# Side-chain replacements in a nanobody directed at a bacterial Panacea domain

The target was a bacterial antitoxin SocA-like Panacea domain-containing protein, with the sequence: MYTAVDLSKYIVNKCVADGHPISNLQLQKILYYIQVEFLKQGKTAFTDQIEAWQFGPVVPNAYYYFCGFGAMRITEQYDGAAQPLAEDIDSIDNIVQEKSTMNPWQVVADTHRPGGAWESIYRDGEGNHQVIPLAVMRKLG

The starting binder was a nanobody (VHH) of 115 residues: QVQLQESGGGLVQPGGSLRLSCAASGSVSSILAMGWYRQPPGKQREWVATIFRRGGTDYADSVKGRFAISRDNAKNTVYLQMNDLKPEDTAVYYCNAYTTSTVSWGQGTQVTVSS

Computed backbone of the complex, before any changes:
């Protein structure tokens, strides 16, 4: 179990070290997919809530931590990053590598798919900033 | 760890104005953003506005142009100035604060817009 901010620091540091820094938008989608993957394994990566925003799922605690970069890539390296457990690191790193190299708007479109977790809560804006429950992510994510 | 107290609610006529306050105490240095949500009678709580630590603001479409969120850092207080109030703005208004690890909520203040 990690916090979303500490896990975000790990993700950001890895992407900078790999020469492929990511934006806050990309970070939020990576956090979402990590949580969905952990839910498929019967656990959670973090307890921070995920909300349905216009451009897909967002972890507000992490989003607001990194919002100083606006739409720019996050180029800083952070102290206090999570150190993923040996049992978790492959799942986390695979998702980071896959999602950080995709077109960010393609990743957003994937989170918007009909019948998915985000759509079921966002409902054309009626659910803007509403929490996406863990059960919904487990079933429809 | 962060405590929030709303005030400034009340009864107001359509077209009127009201200013809500939200005073934060406790671990206020951990706050990354503060905002307002509202819960109309018999409806789900809905987002209204957010102010970021760095001063940026964002608003729900239904209130944009009528409501303004602001902050007094010396008082650790966030305000919601509500102008041109309509009956559909009637709700319990809640303040919240996002930190690095959690979300804190106030107890709510009632706003009623009625002729």
């Amino acid at each position: 179990m990690y916090t979303a901010v500490d896990l975000s620091k790990y993700i950001v540091n890895k992407c900078v070290a790999d020469g492929h820094p990511i934006s806050n938008l990309q970070l939020q989608k990576i956090l979402y997919y990590i949580q969905v993957e952990f839910l498929k394994q019967g656990k959670t990566a973090f307890t921070d809530q995920i909300e349905a925003w216009q451009f897909g799922p967002v972890v507000p605690n992490a989003y607001y931590y990194f919002c100083g970069f606006g739409a720019m890539r996050i180029t800083e390296q952070y102290d206090g990053a999570a150190q993923p457990l040996a049992e978790d690191i492959d799942s986390i790193d695979n998702i980071v590598q896959e999602k950080s190299t995709m077109n960010p708007w393609q990743v957003v479109a994937d989170t918007h798919r009909p019948g998915g977790a985000w759509e079921s809560i966002y409902r054309d804006g009626e659910g803007n900033h509403q929490v996406i429950p863990l059960a919904v992510m487990r079933k429809l994510g | 760890q962060v405590q929030l107290q709303e005030s400034g609610g009340g009864l107001v006529q359509p077209g009127g104005s009201l200013r809500l306050s939200c005073a934060a105490s406790g671990s206020v240095s951990s706050i990354l953003a503060m905002g307002w949500y509202r819960q109309p009678p018999g409806k789900q709580r809905e987002w209204v506005a957010t102010i970021f630590r760095r001063g940026g603001t964002d608003y729900a479409d239904s209130v944009k142009g009528r409501f303004a969120i602001s902050r007094d850092n010396a008082k650790n207080t966030v305000y919601l100035q509500m102008n041109d109030l309509k009956p559909e703005d009637t709700a319990v208004y809640y303040c919240n604060a996002y930190t690095t690890s959690t979300v804190s909520w106030g107890q709510g203040t009632q706003v009623t817009v009625s002729s």

The site comprised the target's helical residues V5, P60, N61, Y64, Y65, C67 and G68, and its loop residues T3, D48, E51, N128, H129 and Q130. Residues are numbered sequentially along each chain, without an antibody numbering scheme.

At the start, binder residues L32, A33, T50, F52 and Y98, drawn from all three complementarity-determining regions (CDRs), gathered around target Y64. In the binder's framework, Q44 and the backbone of R45 formed hydrogen bonds with target Q130, while W47 rested against target H129.

All structures and outcomes described here are computed predictions, unverified by experiment. Each design was compared with its parent, the best design up to that point, and every replacement was made in the binder.

## 1. R54F

R54, in CDR2, lay against target G68. R54F was expected to raise affinity for the target, and this design became the parent.

The phenylalanine touched C67 as well as G68, and in CDR3, T99 and T102 gained backbone hydrogen bonds to target N61. Glycine leaves the helix surface exposed, which may suit a flat, nonpolar ring better than a flexible, charged chain, although the new bonds could also account for the gain.

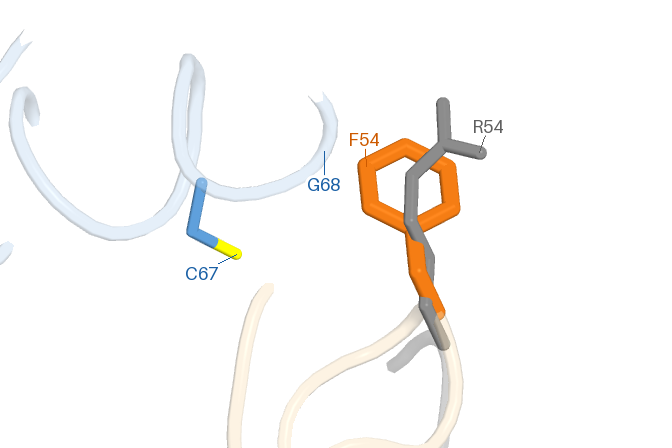
R54F beside target C67 and G68, with the old side chain in gray, the new one in orange and the target's residues in blue. These views use one predicted model apiece and draw its polar contacts as dashes; the discussion ignores those that don't recur across predictions.

## 2. T99E

T99, in CDR3, made a backbone hydrogen bond to target N61. After T99E, the binder was predicted to hold the target more loosely than the parent did, and the replacement was set aside.

The glutamate kept that bond, while the neighbouring T100 moved from target Y65 to V5. This suggested a small rearrangement of the loop, which may have been unfavourable in this parent.

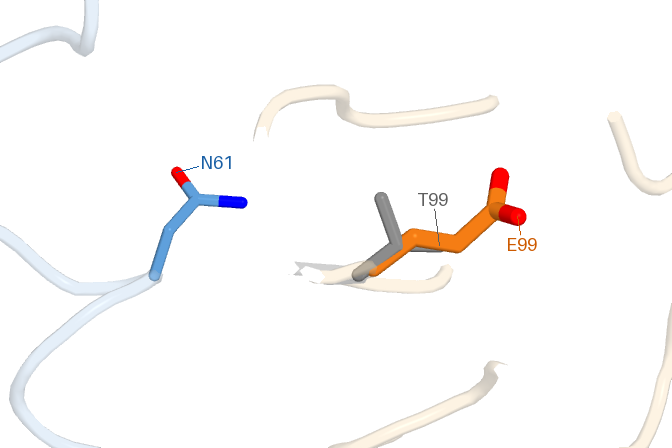
T99E shown with target N61.

## 3. Y98R

Y98, in CDR3, formed a hydrogen bond with target E51 and packed against P60 and Y64. With Y98R, predicted binding was looser, so the tyrosine stayed.

The arginine made a salt bridge with E51 and still touched P60 and Y64. Elsewhere, T100 gained contact with target V5, but F54 left target C67, and T99 and T102 lost their backbone bonds to N61. The charge pair apparently could not substitute for a rigid ring that may help to seat CDR3.

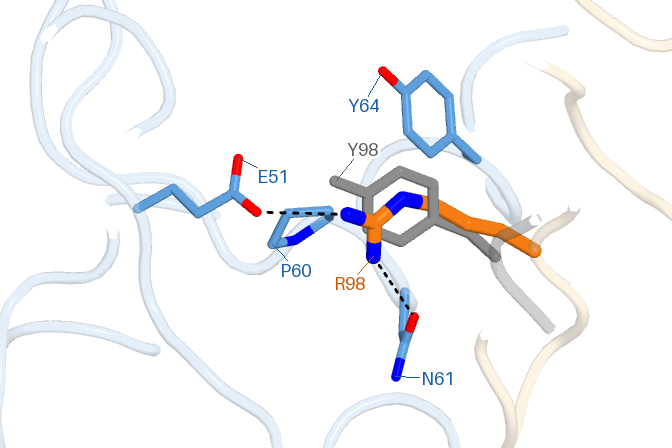
Y98R among target E51, P60, N61 and Y64.

## 4. F52P

F52, in CDR2, packed against target Y64 and C67. As for F52P, the binder ended up with better predicted binding, and the design became the new parent.

Proline preserved these contacts despite its smaller size, whereas F54 lost touch with target C67 and G68. Extra contact therefore did not explain the gain. Proline restricts the backbone, and it may have held CDR2 in a favourable shape or relieved crowding beside Y64.

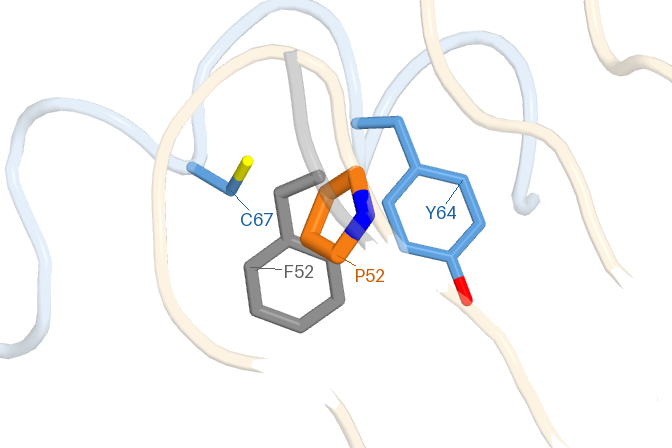
F52P next to target Y64 and C67.

## 5. T99E

In the parent now carrying P52, T99 still made its backbone hydrogen bond to target N61. Against this parent, T99E gave stronger predicted binding and was carried forward.

The backbone bond persisted and no other contact changed, so the contacts offered no explanation. Designs 2 and 5 differed only at position 52, which suggested that the value of the glutamate depended on how CDR2 seated the binder. A replacement rejected in one background can thus merit another test in the next.

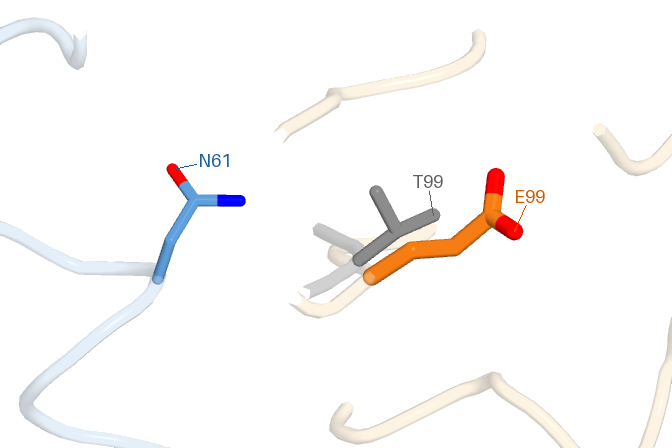
T99E in the P52 background, shown with target N61.

## 6. V103T

V103, in CDR3, only grazed target N61. Following V103T, the modelled complex was about as stable as before, and the parent was retained.

Threonine resembles valine in shape but carries a hydroxyl, and it formed a hydrogen bond with N61. That bond probably only repaid the cost of taking the polar groups away from water.

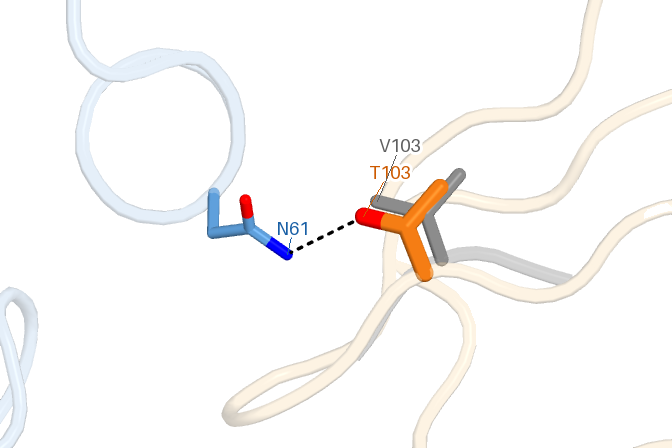
V103T beside target N61.

## 7. G56I

G56, in CDR2, had no persistent contact with the target. G56I was expected to leave affinity essentially intact, and it was not adopted.

The isoleucine made no lasting contact either. The loop evidently accommodated a branched side chain, but one that did not reach the target had little to contribute.

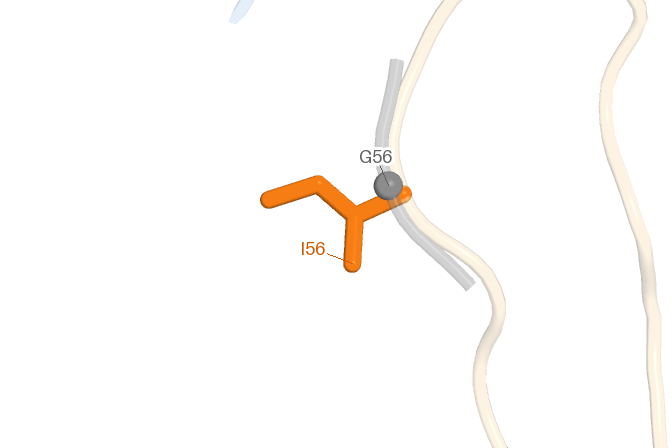
G56I, with no target residue near enough to be drawn.

## 8. E99L

E99 was linked to target N61 by a backbone hydrogen bond. After E99L, the binder held the target far more loosely in the model, and the glutamate was kept.

Leucine made the same backbone bond, so the contacts did not explain the loss. With P52 present, glutamate was preferred to both threonine and leucine, perhaps because its charge suited a partly solvated position or influenced the shape of the loop.

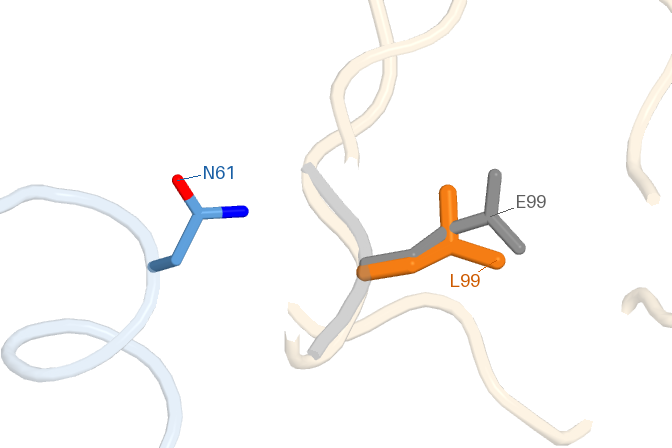
E99L shown with target N61.

## 9. L32I

L32, in CDR1, packed against target Y64 and Y65. With L32I, predicted binding was much looser, and the design was discarded.

Isoleucine still touched the tyrosines, but the binder's Y98 lost its hydrogen bond to target E51. Isoleucine branches closer to the backbone than leucine does, and this difference may have disturbed the packing around Y64 enough to shift Y98. Matching size and hydrophobicity was not sufficient.

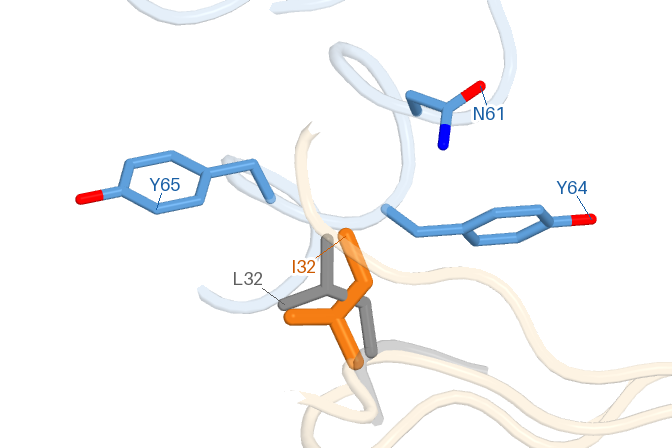
L32I near target N61, Y64 and Y65.

## 10. Y98L

In the parent, Y98 still joined a hydrogen bond to target E51 with packing against P60 and Y64. As for Y98L, predicted binding ended up far worse, and the parent stood.

The model could not place this variant on the target reliably, so no new contacts could be assigned. Leucine lacks both the ring and the hydroxyl. Together with Y98R, this suggested that the position needed flat packing and a polar tip in the same side chain.

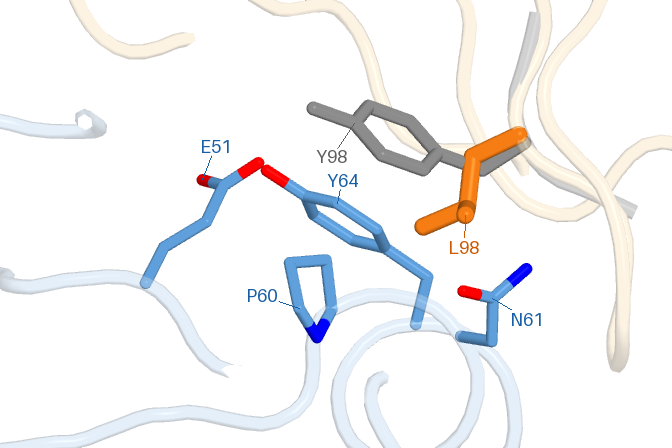
Y98L, laid onto the earlier design's pose, with target E51, P60, N61 and Y64.

## 11. T100I

T100, in CDR3, by this stage rested against target V5. Relative to the parent, T100I gave weaker predicted binding and was not kept.

The isoleucine also packed against V5 and gained no further partner. Although a hydrophobic residue might seem a natural match for valine, the extra bulk may have fitted poorly at this point in the loop.

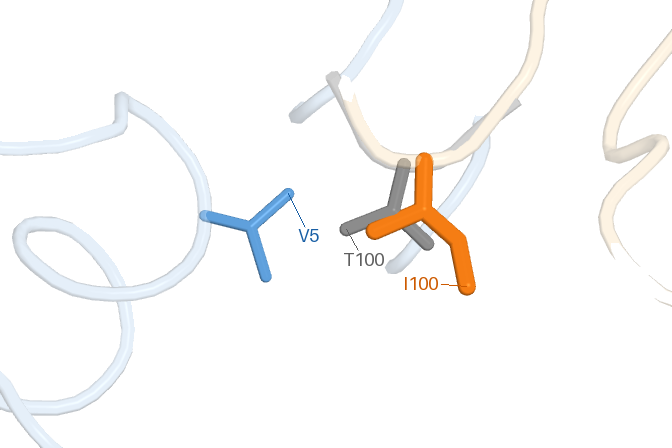
T100I beside target V5.

## 12. T100A

The same threonine, with its contact to target V5, was next replaced by alanine. Following T100A, the complex was predicted to be about equally stable, and T100 remained.

Alanine maintained the contact with only a methyl group. The threonine hydroxyl therefore seemed dispensable, and excess size became a likelier reason than lost polarity for the result with isoleucine.

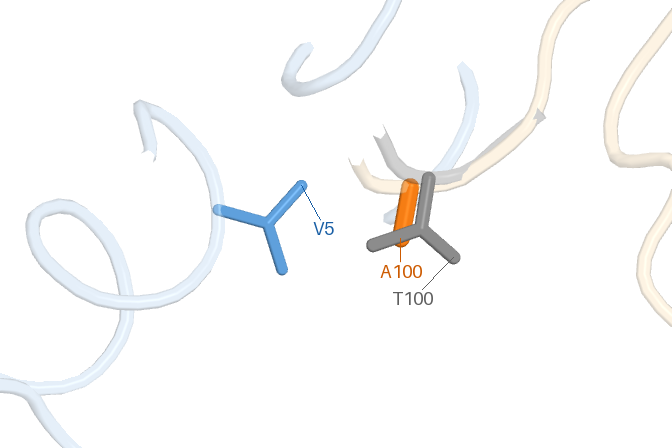
T100A beside target V5.

## 13. T50Y

T50, in CDR2, packed against target Y64. T50Y was expected to lower affinity sharply, and it was rejected.

No trustworthy bound arrangement emerged for this variant. Since T50 belonged to the close cluster around Y64, a large aromatic side chain probably claimed space that the target's own ring needed.

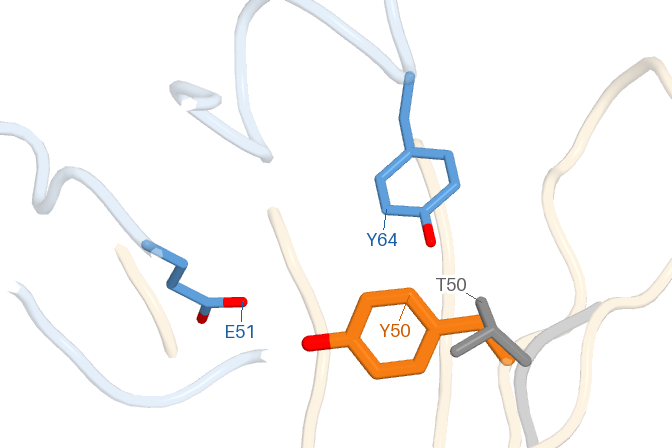
T50Y near target E51 and Y64.

## 14. A33N

A33, in CDR1, also lay against target Y64. After A33N, the modelled hold on the target was far looser than the parent's, so the alanine stayed.

Asparagine still touched Y64 but gained no hydrogen bond to the target. It probably introduced both extra volume and an unsatisfied amide into a snug space suited to a methyl group.

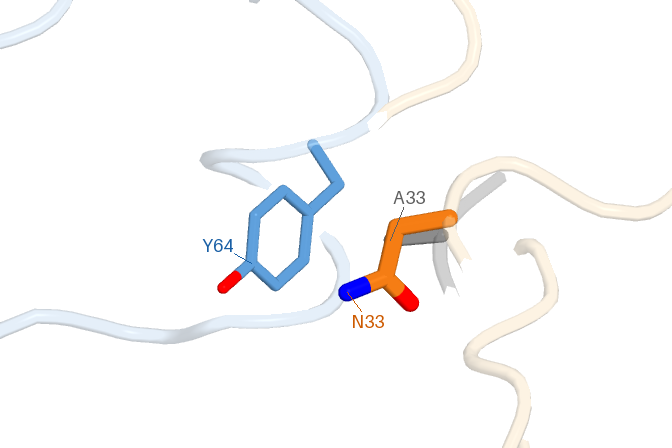
A33N against target Y64.

## 15. S101T

S101, in CDR3, made only glancing contact with target T3, D48 and N61. With S101T, predicted binding was much like that of the parent, which was retained.

The threonine packed against T3. It kept the hydroxyl and added only a methyl group, a change that seemed small enough to fit but too modest to help.

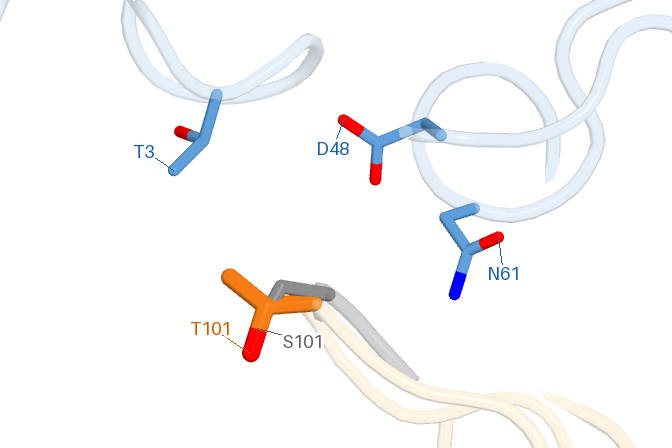
S101T among target T3, D48 and N61.

## 16. S101F

The same serine, at the fringe of target T3, D48 and N61, was then replaced by phenylalanine. As for S101F, the binder ended up with far worse predicted binding, and the replacement was dropped.

Phenylalanine packed against T3, as threonine had, so that contact did not distinguish the outcomes. A large nonpolar ring was probably ill suited to this polar, acidic patch and may have crowded the loop.

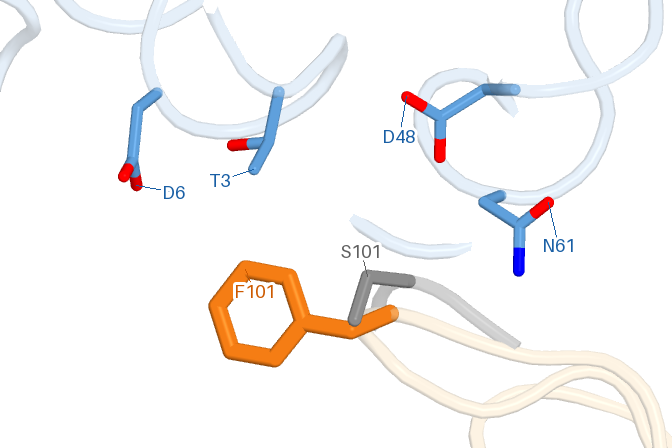
S101F among target T3, D6, D48 and N61.

## The final design and the preferences of the target

The best design overall was design 5, which combined R54F, F52P and T99E: QVQLQESGGGLVQPGGSLRLSCAASGSVSSILAMGWYRQPPGKQREWVATIPRFGGTDYADSVKGRFAISRDNAKNTVYLQMNDLKPEDTAVYYCNAYETSTVSWGQGTQVTVSS

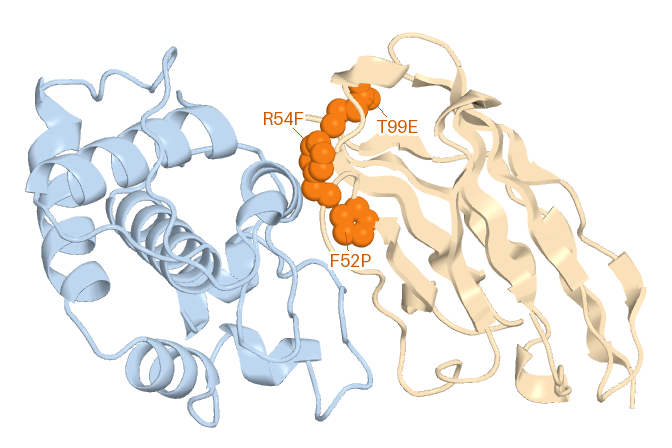
The final complex, with the target in pale blue, the binder in pale orange and the side chains that differ from the start as orange spheres.

This design was predicted to bind far better than the starting nanobody, and its interface was modelled with confidence. F54 no longer made steady contact with the target, and whether it was still needed was not tested.

The predictions favoured a close fit around target Y64. On the binder, this meant leucine at 32, small residues at 33 and 50, and proline at 52, which also touched target C67. Tyrosine was preferred at 98, where it packed against target P60 and Y64 and formed a hydrogen bond with E51.

Further along CDR3, the favoured arrangement had backbone hydrogen bonds from positions 99 and 102 to target N61, with glutamate preferred at 99 once P52 was present. Small side chains suited position 100, against target V5, and position 101, near T3. The replacements at 56 and 103 made little difference. Framework residues Q44, R45 and W47 kept their contacts with target Q130 and H129, but were never varied.

The predictions argued against added bulk or altered branching around target Y64, loss of the binder's Y98, and large hydrophobic side chains at 99 to 101. Overall, they favoured preserving shape and fit over adding an isolated hydrogen bond or salt bridge.